# Nanobody design against a G39P N-terminal domain

A valine near the end of a helix lies at the centre of this binding site, with a phenylalanine and an aspartate one turn away and a proline in the loop beyond. The target is a Halobacillus protein containing a replicative helicase inhibitor G39P N-terminal domain, and the binder is a 115-residue nanobody.

Target sequence: MKYDEAVEVLETMEELFNGKFKITKRKLDVFVPELERMAFIPVMEKLFDYAVVHPFPPTLSDIAVYEPKPNDHLEKMRQWDEEAAKVPEETKRLFEEKFNELLRKVSK

Starting nanobody: QVQLVESGGALVQPGGSLRLSCAASGFTFPILIMRWYRQAPGKEREWVAGMIVKLDYISYEDSVKGRFTISRDDARNTVYLQMNSLKPEDTAVYYCNVQAGSNYWGQGTQVTVSS

The two are predicted to dock like this:
């Protein structure tokens, strides 16, 4: 994922766990390079799946989804494309708007 | 003061239904996440259902999917767990958890499913 996407993951974690997770320069320096090796959408989905279950912040390993090997990658991408194709464009826009509202509370 | 008040726990027969409520008050931060857990005697506490409020992102533990429904009433700051087709293995103390700046827990409500 790109740098801005990695920062969005960390800001989302801070918003979801703001009493237990805080962004620091040290966390950015350590976490962003590792997040840049991961896929943004799958990491965000794992973060949400983790957050509805656990009242404490995840480690990076709890939400990590690295760029998969070609055969696993092709199957996961095909499943995502099928799922994305089922979601109307209006629904995707509304989801992104709600998500961005959550992120605005973290970003200044 | 922050308070979570759980209610709706009862004794019911198998196949019956209950609606649990968790009324939240006194919060100074927006409620971000609402969760239900349960604990049967002699077992570890297990997650049942959860919601990220602003996203309407809802998820269920596999054994309750299709039988339980989490919902909320924003005006009353209350989360519900509608439990249908209850089974003896659903017998437990049910706990509400709310995340708003910190994590807050209710005291639990007893659900008993027995003949």
């Amino acid at each position: 994922m790109k740098y801005d996407e990695a920062v969005e993951v960390l800001e989302t974690m801070e918003e979801l766990f703001n009493g237990k997770f805080k962004i620091t320069k040290r966390k950015l320096d350590v976490f962003v390079p590792e997040l840049e090796r991961m896929a943004f959408i799958p990491v965000m989905e794992k973060l949400f799946d983790y957050a509805v279950v656990h009242p404490f912040p995840p480690t990076l390993s709890d939400i990590a989804v690295y760029e998969p090997k070609p055969n696993d990658h092709l199957e996961k991408m095909r499943q995502w494309d099928e799922e994305a194709a089922k979601v109307p464009e209006e629904t995707k826009r509304l989801f992104e708007e709600k998500f961005n509202e959550l992120l605005r509370k973290v970003s200044k | 003061q922050v308070q979570l008040v759980e209610s709706g726990g009862a004794l019911v027969q198998p196949g019956g239904s209950l609606r649990l409520s968790c009324a939240a008050s006194g919060f100074t931060f927006p409620i971000l996440i609402m969760r239900w857990y349960r604990q049967a005697p002699g077992k570890e506490r297990e997650w049942v259902a959860g919601m990220i409020v602003k996203l309407d992102y809802i998820s269920y533990e596999d054994s309750v999917k299709g039988r339980f429904t989490i919902s909320r009433d924003d005006a009353r700051n209350t989360v519900y767990l509608q439990m249908n087709s209850l089974k003896p293995e659903d017998t437990a103390v049910y706990y509400c958890n709310v995340q708003a700046g910190s994590n807050y827990w209710g005291q639990g409500t007893q659900v008993t499913v027995s003949s």

Numbering is sequential along each chain and follows no antibody scheme. All structures and binding effects here are computed, not measured, and may be mistaken.

That central valine is target V52, contacted at the start by nanobody R35, W47, I52 and Y57. Each trial makes one or two swaps in the working design, the best nanobody so far, and is compared with it.

## Trial 1

Problem: P30S and R35M alter CDR1. P30 has no steady partner, while R35 hydrogen-bonds to the backbone of target A51 and H54 and lies against V52 and P55. How does the pair fare?

Solution: It is predicted to be severely damaging and is discarded. No reliable pose emerges. Methionine cannot donate arginine's hydrogen bonds, a likely cause, although P30S may contribute.

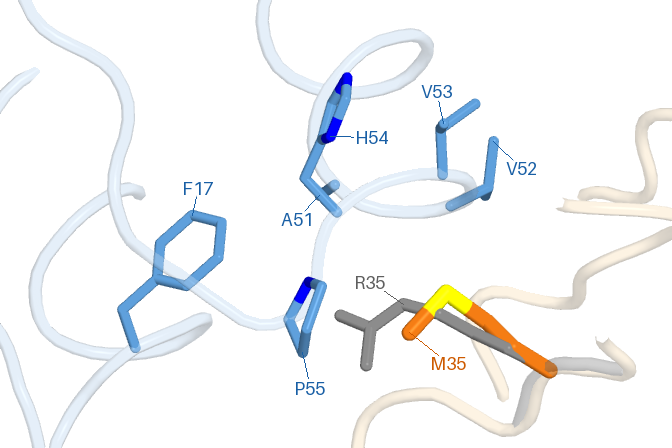
R35M overlaid on the earlier pose near target A51, V52, H54 and P55, with the old side chain gray, the new one orange and target residues blue. In every panel, a dashed line is a polar contact in that particular model; the text goes by what most predictions agree on, which may be fewer bonds.

## Trial 2

Problem: Y57V in CDR2 accompanies N97L in CDR3. Y57 rests on target F48, D49 and V52 and hydrogen-bonds to D49; N97 grazes target P55. What happens?

Solution: The variant ranks lower and is dropped. Nanobody V57 reaches only target V52, and L97 settles against target P55. Nanobody P30 and L32 gain contacts, but I33 loses target A51 and N103 loses target P55. The smaller side chain at 57 may cover too little helix, though either swap could be responsible.

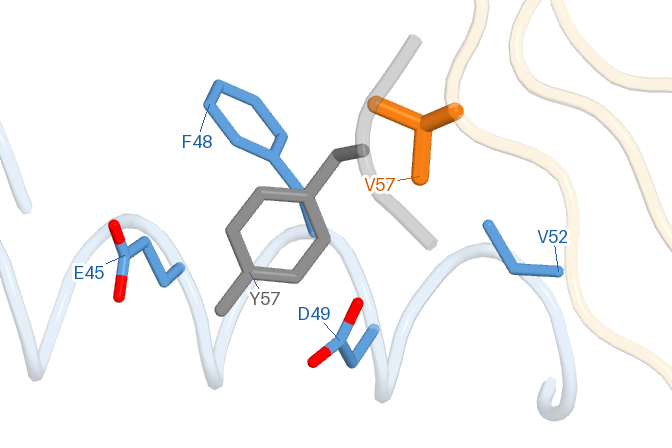
Y57V beside target F48, D49 and V52.

## Trial 3

Problem: L32R changes a CDR1 residue that brushes target E15 and L16. Y57W changes the tyrosine on target F48, D49 and V52. How does this combination rank?

Solution: It ranks higher and becomes the working design. R32 forms a salt bridge with target E15 and a hydrogen bond to the backbone of target V106. W57 keeps target F48 and the hydrogen bond to D49, trading V52 for E45, while nanobody L55 gains target L102. Both charge pairing and a broader ring plausibly help, but their shares are unknown.

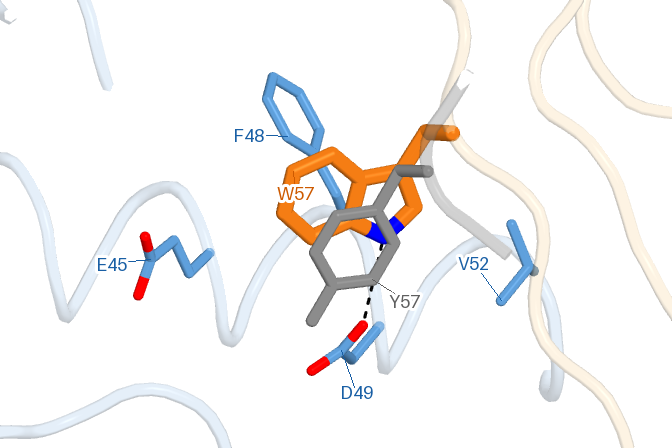
Y57W beside target E45, F48, D49 and V52.

## Trial 4

Problem: R35K keeps the positive charge of the residue that bonds to the backbone of target A51 and H54. What is the effect?

Solution: Lysine is predicted to impair binding greatly, so arginine stays. K35 retains target V52 and the bond to H54 but loses A51 and P55; nanobody N103 also leaves target P55. Charge alone seems insufficient. Arginine's flat, branched tip can span two backbone groups, which probably suits the end of this helix.

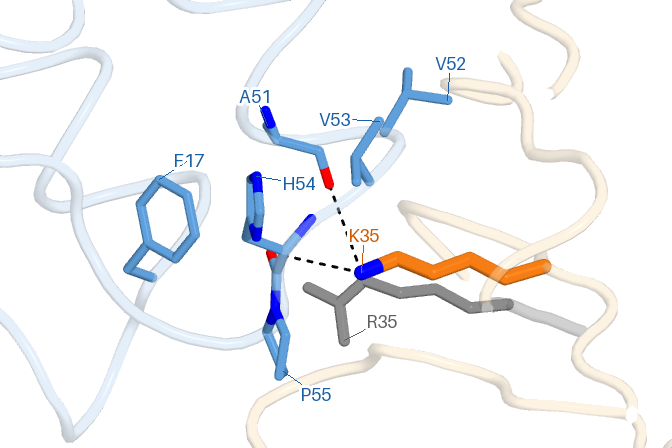
R35K near target A51, V52, H54 and P55.

## Trial 5

Problem: G50L in CDR2 comes with S102E in CDR3. G50 barely meets target V52, and S102 barely meets target N18. What follows?

Solution: This pair ranks far worse and is set aside. The model cannot place the nanobody with confidence. Leucine may crowd the target helix, but the glutamate's role is unresolved.

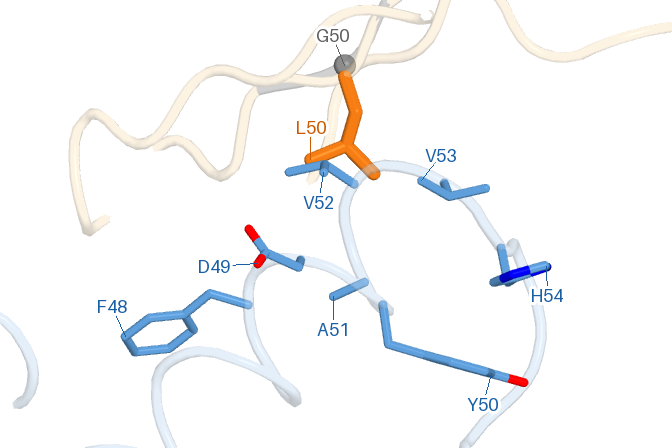
G50L overlaid on the earlier pose near target D49, V52 and V53.

## Trial 6

Problem: R35W and I52Y introduce two aromatic rings. R35 bonds to the target backbone at A51 and H54, and nanobody I52 sits against target L16, F48 and V52. How does the design respond?

Solution: Binding is predicted to be much worse, and neither swap is kept. No dependable pose is found. Tryptophan probably cannot reproduce arginine's bonds, and tyrosine may overfill an occupied space.

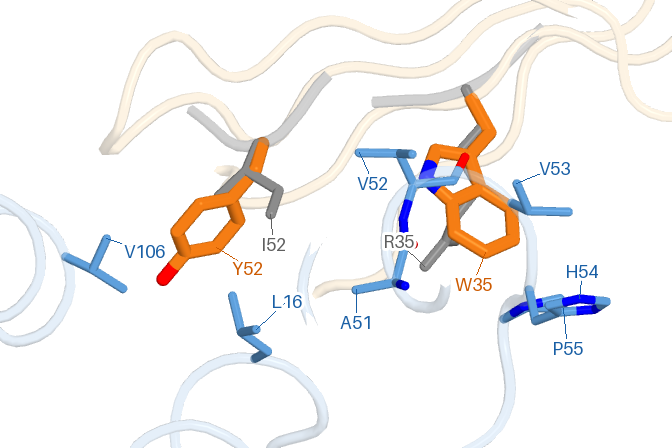
R35W and I52Y overlaid on the earlier pose near target L16, A51, V52 and H54.

## Trial 7

Problem: R32Y and I33W alter neighbours in CDR1. R32 bonds to target E15 and V106, while I33 touches target L16 and A51. What is the result?

Solution: Together they are predicted to be highly damaging, so the working design stands. The pose becomes uncertain. Tyrosine gives up a charge pair, and tryptophan may be too bulky for isoleucine's place.

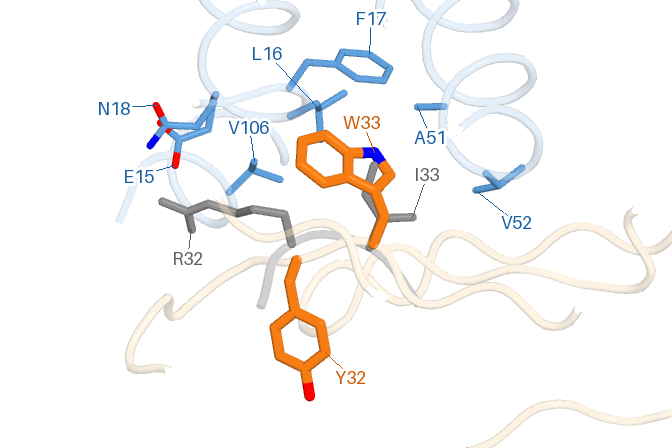
I33W and R32Y overlaid on the earlier pose near target E15, L16, A51 and V106.

## Trial 8

Problem: N97F puts a ring where asparagine lightly touches target P55. How does it rank?

Solution: It ranks lower and is not retained. F97 does lie against target P55, and nanobody R35 gains contacts with target V52 and V53. However, R35 loses P55, I33 loses target A51, and N103 loses its bond to the P55 backbone. The last two losses also accompany N97L, suggesting that hydrophobic bulk here displaces neighbours.

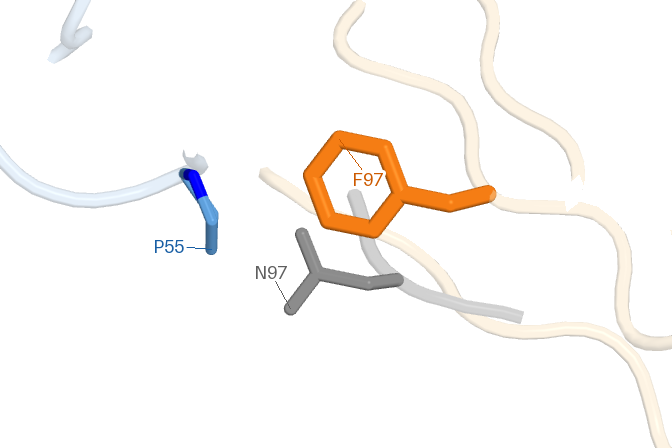
N97F beside target P55.

## Trial 9

Problem: G50L now appears alone, at the glycine skimming target V52. What does it do?

Solution: The swap is predicted to impair binding severely, and glycine remains. The nanobody adopts a different pose, with L50 against target Y3 and V7. The original pose apparently lacks room for leucine, which could suffice to explain trial 5.

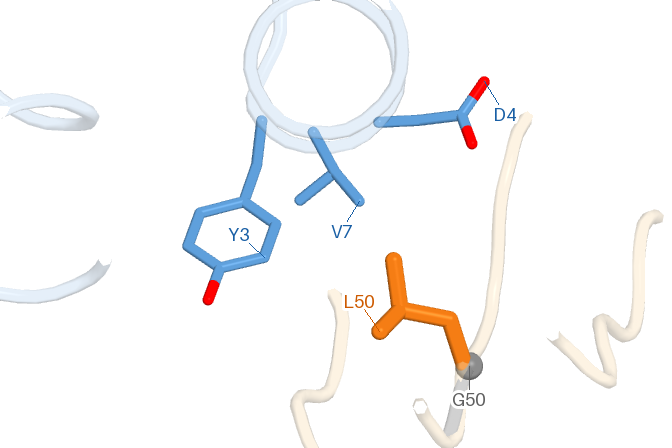
G50L near target Y3, D4 and V7, with the old binder overlaid on the new pose.

## Trial 10

Problem: S102L and N103W enlarge two CDR3 residues. S102 grazes target N18; N103 rests on target P55 and hydrogen-bonds to its backbone. How do they fare?

Solution: The variant is predicted to bind worse and is left behind. Nanobody L102 still hardly reaches target N18. W103 keeps both interactions with target P55 and adds K20, so the contacts do not explain the decline.

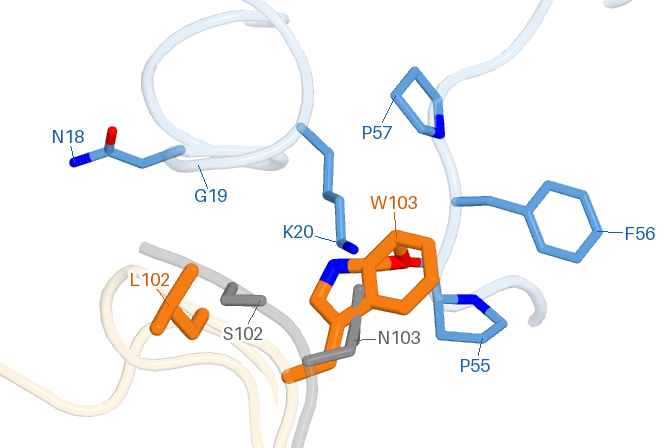
N103W and S102L near target N18, K20 and P55.

## Trial 11

Problem: G50D places a short, acidic side chain at the glycine beside target V52. What is the outcome?

Solution: Aspartate ranks far lower and is rejected. No trustworthy pose results. Since both an acidic and a hydrophobic residue fare badly here, lack of space is the simplest inference.

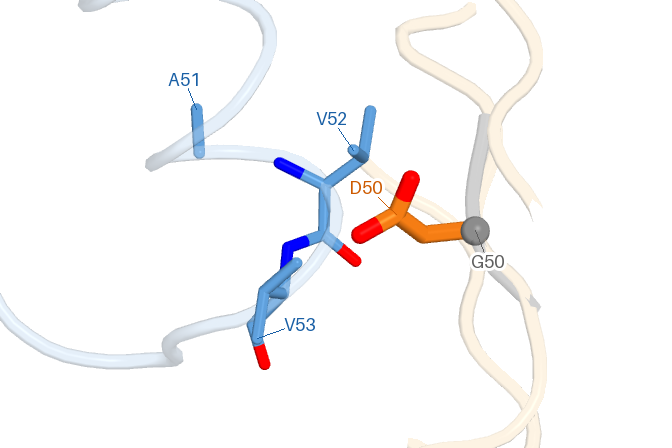
G50D overlaid on the earlier pose near target A51, V52 and V53.

## Trial 12

Problem: S59R lengthens a CDR2 residue that only brushes target D49 and V52. What happens?

Solution: Arginine is predicted to be advantageous and joins the working design. R59 forms a salt bridge with target D49 and lies against V52. Its length probably lets it cover the valine while delivering a positive charge to the aspartate.

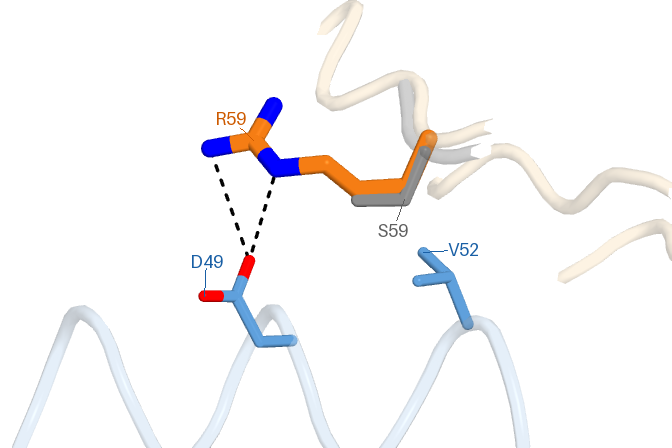
S59R beside target D49 and V52.

## Trial 13

Problem: R32Y returns with L55G in CDR2. R32 pairs with target E15 and bonds to the backbone of E15 and V106; L55 contacts target F48, L102 and V106. How does the pair rank?

Solution: It ranks worse, leaving the working design unchanged. Y32 scarcely touches target E15, and G55 has no lasting contact. Losing the salt bridge, the hydrophobic cover or both could account for this.

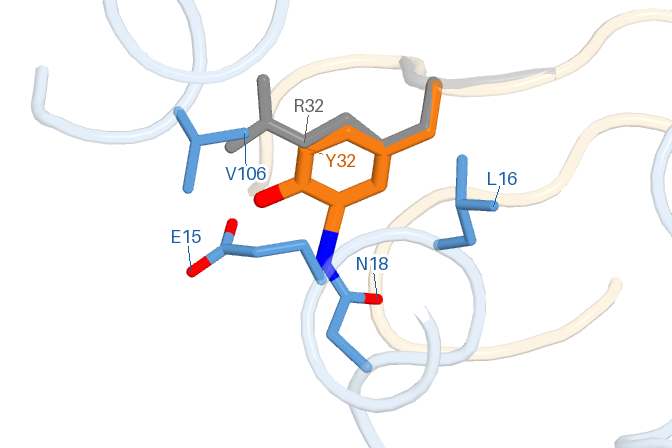
R32Y near target E15, L16, N18 and V106, with the old binder overlaid on the new pose.

## Trial 14

Problem: G50Y accompanies G101S in CDR3. G50 skims target V52, and the backbone of G101 hydrogen-bonds to target N18. What is the effect?

Solution: The combination is predicted to be very damaging and goes no further. It yields no convincing pose. Crowding by tyrosine would fit the earlier swaps at 50, although this trial does not separate the two changes.

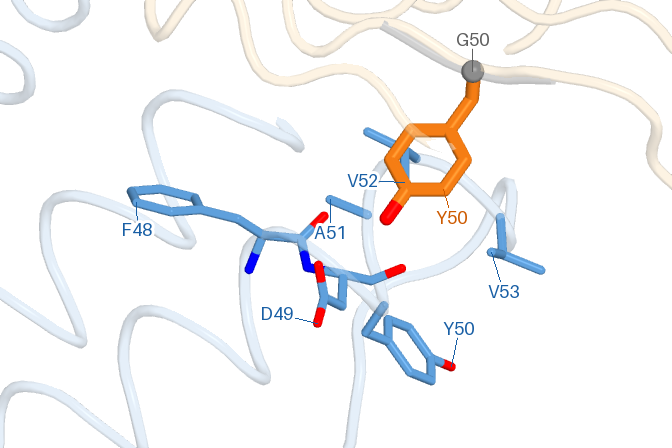
G50Y overlaid on the earlier pose near target D49, V52 and V53.

## Trial 15

Problem: L55W comes with G101S. L55 lies against target F48, L102 and V106, and G101 bonds through its backbone to target N18. How does the design respond?

Solution: The pair is predicted to improve binding, and both swaps enter the working design. W55 covers target T12 and F48, while S101 barely reaches target N18. Nanobody K54 gains a salt bridge with target E15, R32 rests on target N18, and N103 loses its hold on target P55. The larger ring and new charge pair may outweigh the CDR3 losses, though neither swap is tested alone. Serine's acceptance here points toward G50Y as the trouble in trial 14.

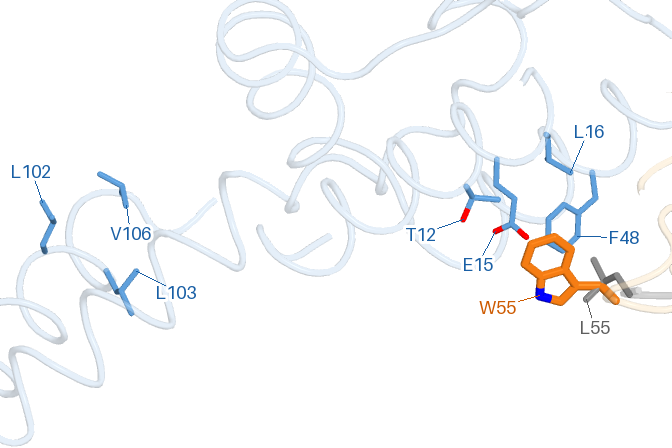
L55W among target T12, F48, L102 and V106.

## Trial 16

Problem: R35W is paired with W55E. R35 bonds to the backbone of target A51 and H54, and W55 covers target T12 and F48. What follows?

Solution: The variant ranks much lower and is discarded. Its placement is unreliable. Arginine's bonds are probably missed again, and glutamate seems ill suited to a hydrophobic patch near acidic target E15.

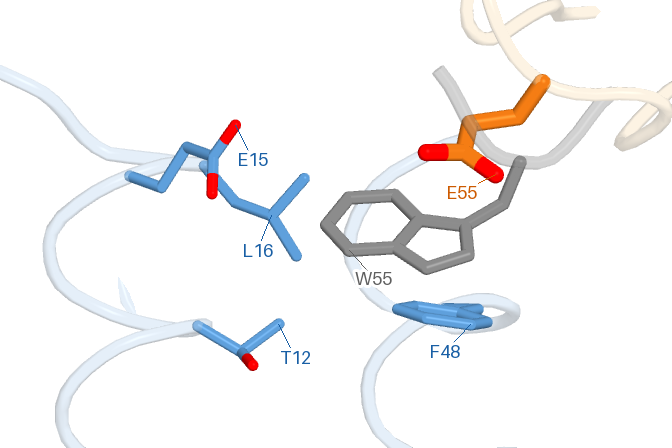
W55E overlaid on the earlier pose near target T12, E15, L16 and F48.

## Trial 17

Problem: G50Y is paired with N103F. G50 grazes target V52, and N103 now only brushes target K20 and P55. What is the result?

Solution: The nanobody is predicted to bind far worse, and neither swap is adopted. No credible pose appears. Crowding at 50 is again the likely cause, with phenylalanine's contribution unknown.

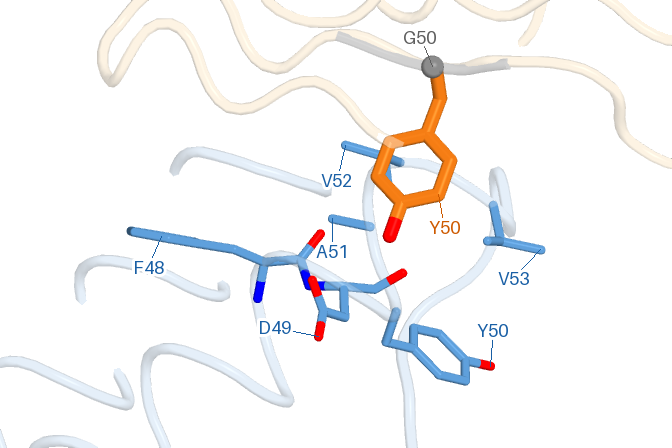
G50Y overlaid on the earlier pose near target D49, V52 and V53.

## What this target wants

The best design comes from trial 15 and carries L32R, L55W, Y57W, S59R and G101S. It ranks far higher than the start, and its interface is predicted with confidence.

Final nanobody: QVQLVESGGALVQPGGSLRLSCAASGFTFPIRIMRWYRQAPGKEREWVAGMIVKWDWIRYEDSVKGRFTISRDDARNTVYLQMNSLKPEDTAVYYCNVQASSNYWGQGTQVTVSS

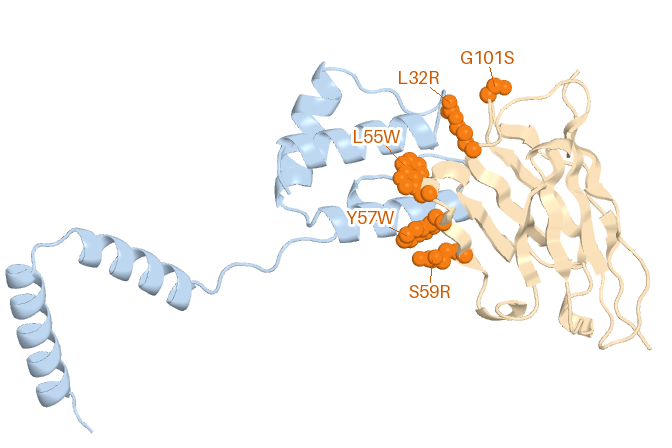
The final complex, with the target pale blue, the binder pale orange and side chains that differ from the start as orange spheres.

The predictions favor a close fit around target V52 and the exposed backbone nearby. Nanobody R35 bonds to target A51 and H54, and even lysine substitutes poorly. Framework Y37 and W47, never varied, bond to the backbone of target V53 and V52, respectively. Nanobody position 50 appears to need glycine.

Around that centre, the predictions favor hydrophobic cover: nanobody I33 and I52 on target L16, and tryptophans at 55 and 57 on target F48. At the edges they favor positive side chains, with nanobody R59 pairing with target D49, K54 pairing with target E15, and R32 bonding to the E15 backbone. Only S59R shows its predicted benefit in isolation.

The changes to avoid are replacing R35, filling position 50 and adding hydrophobic bulk at 97. Larger rings at 33, 52 or 103, and small residues at 55 or 57, also appear only in lower-ranked designs, though always alongside another swap.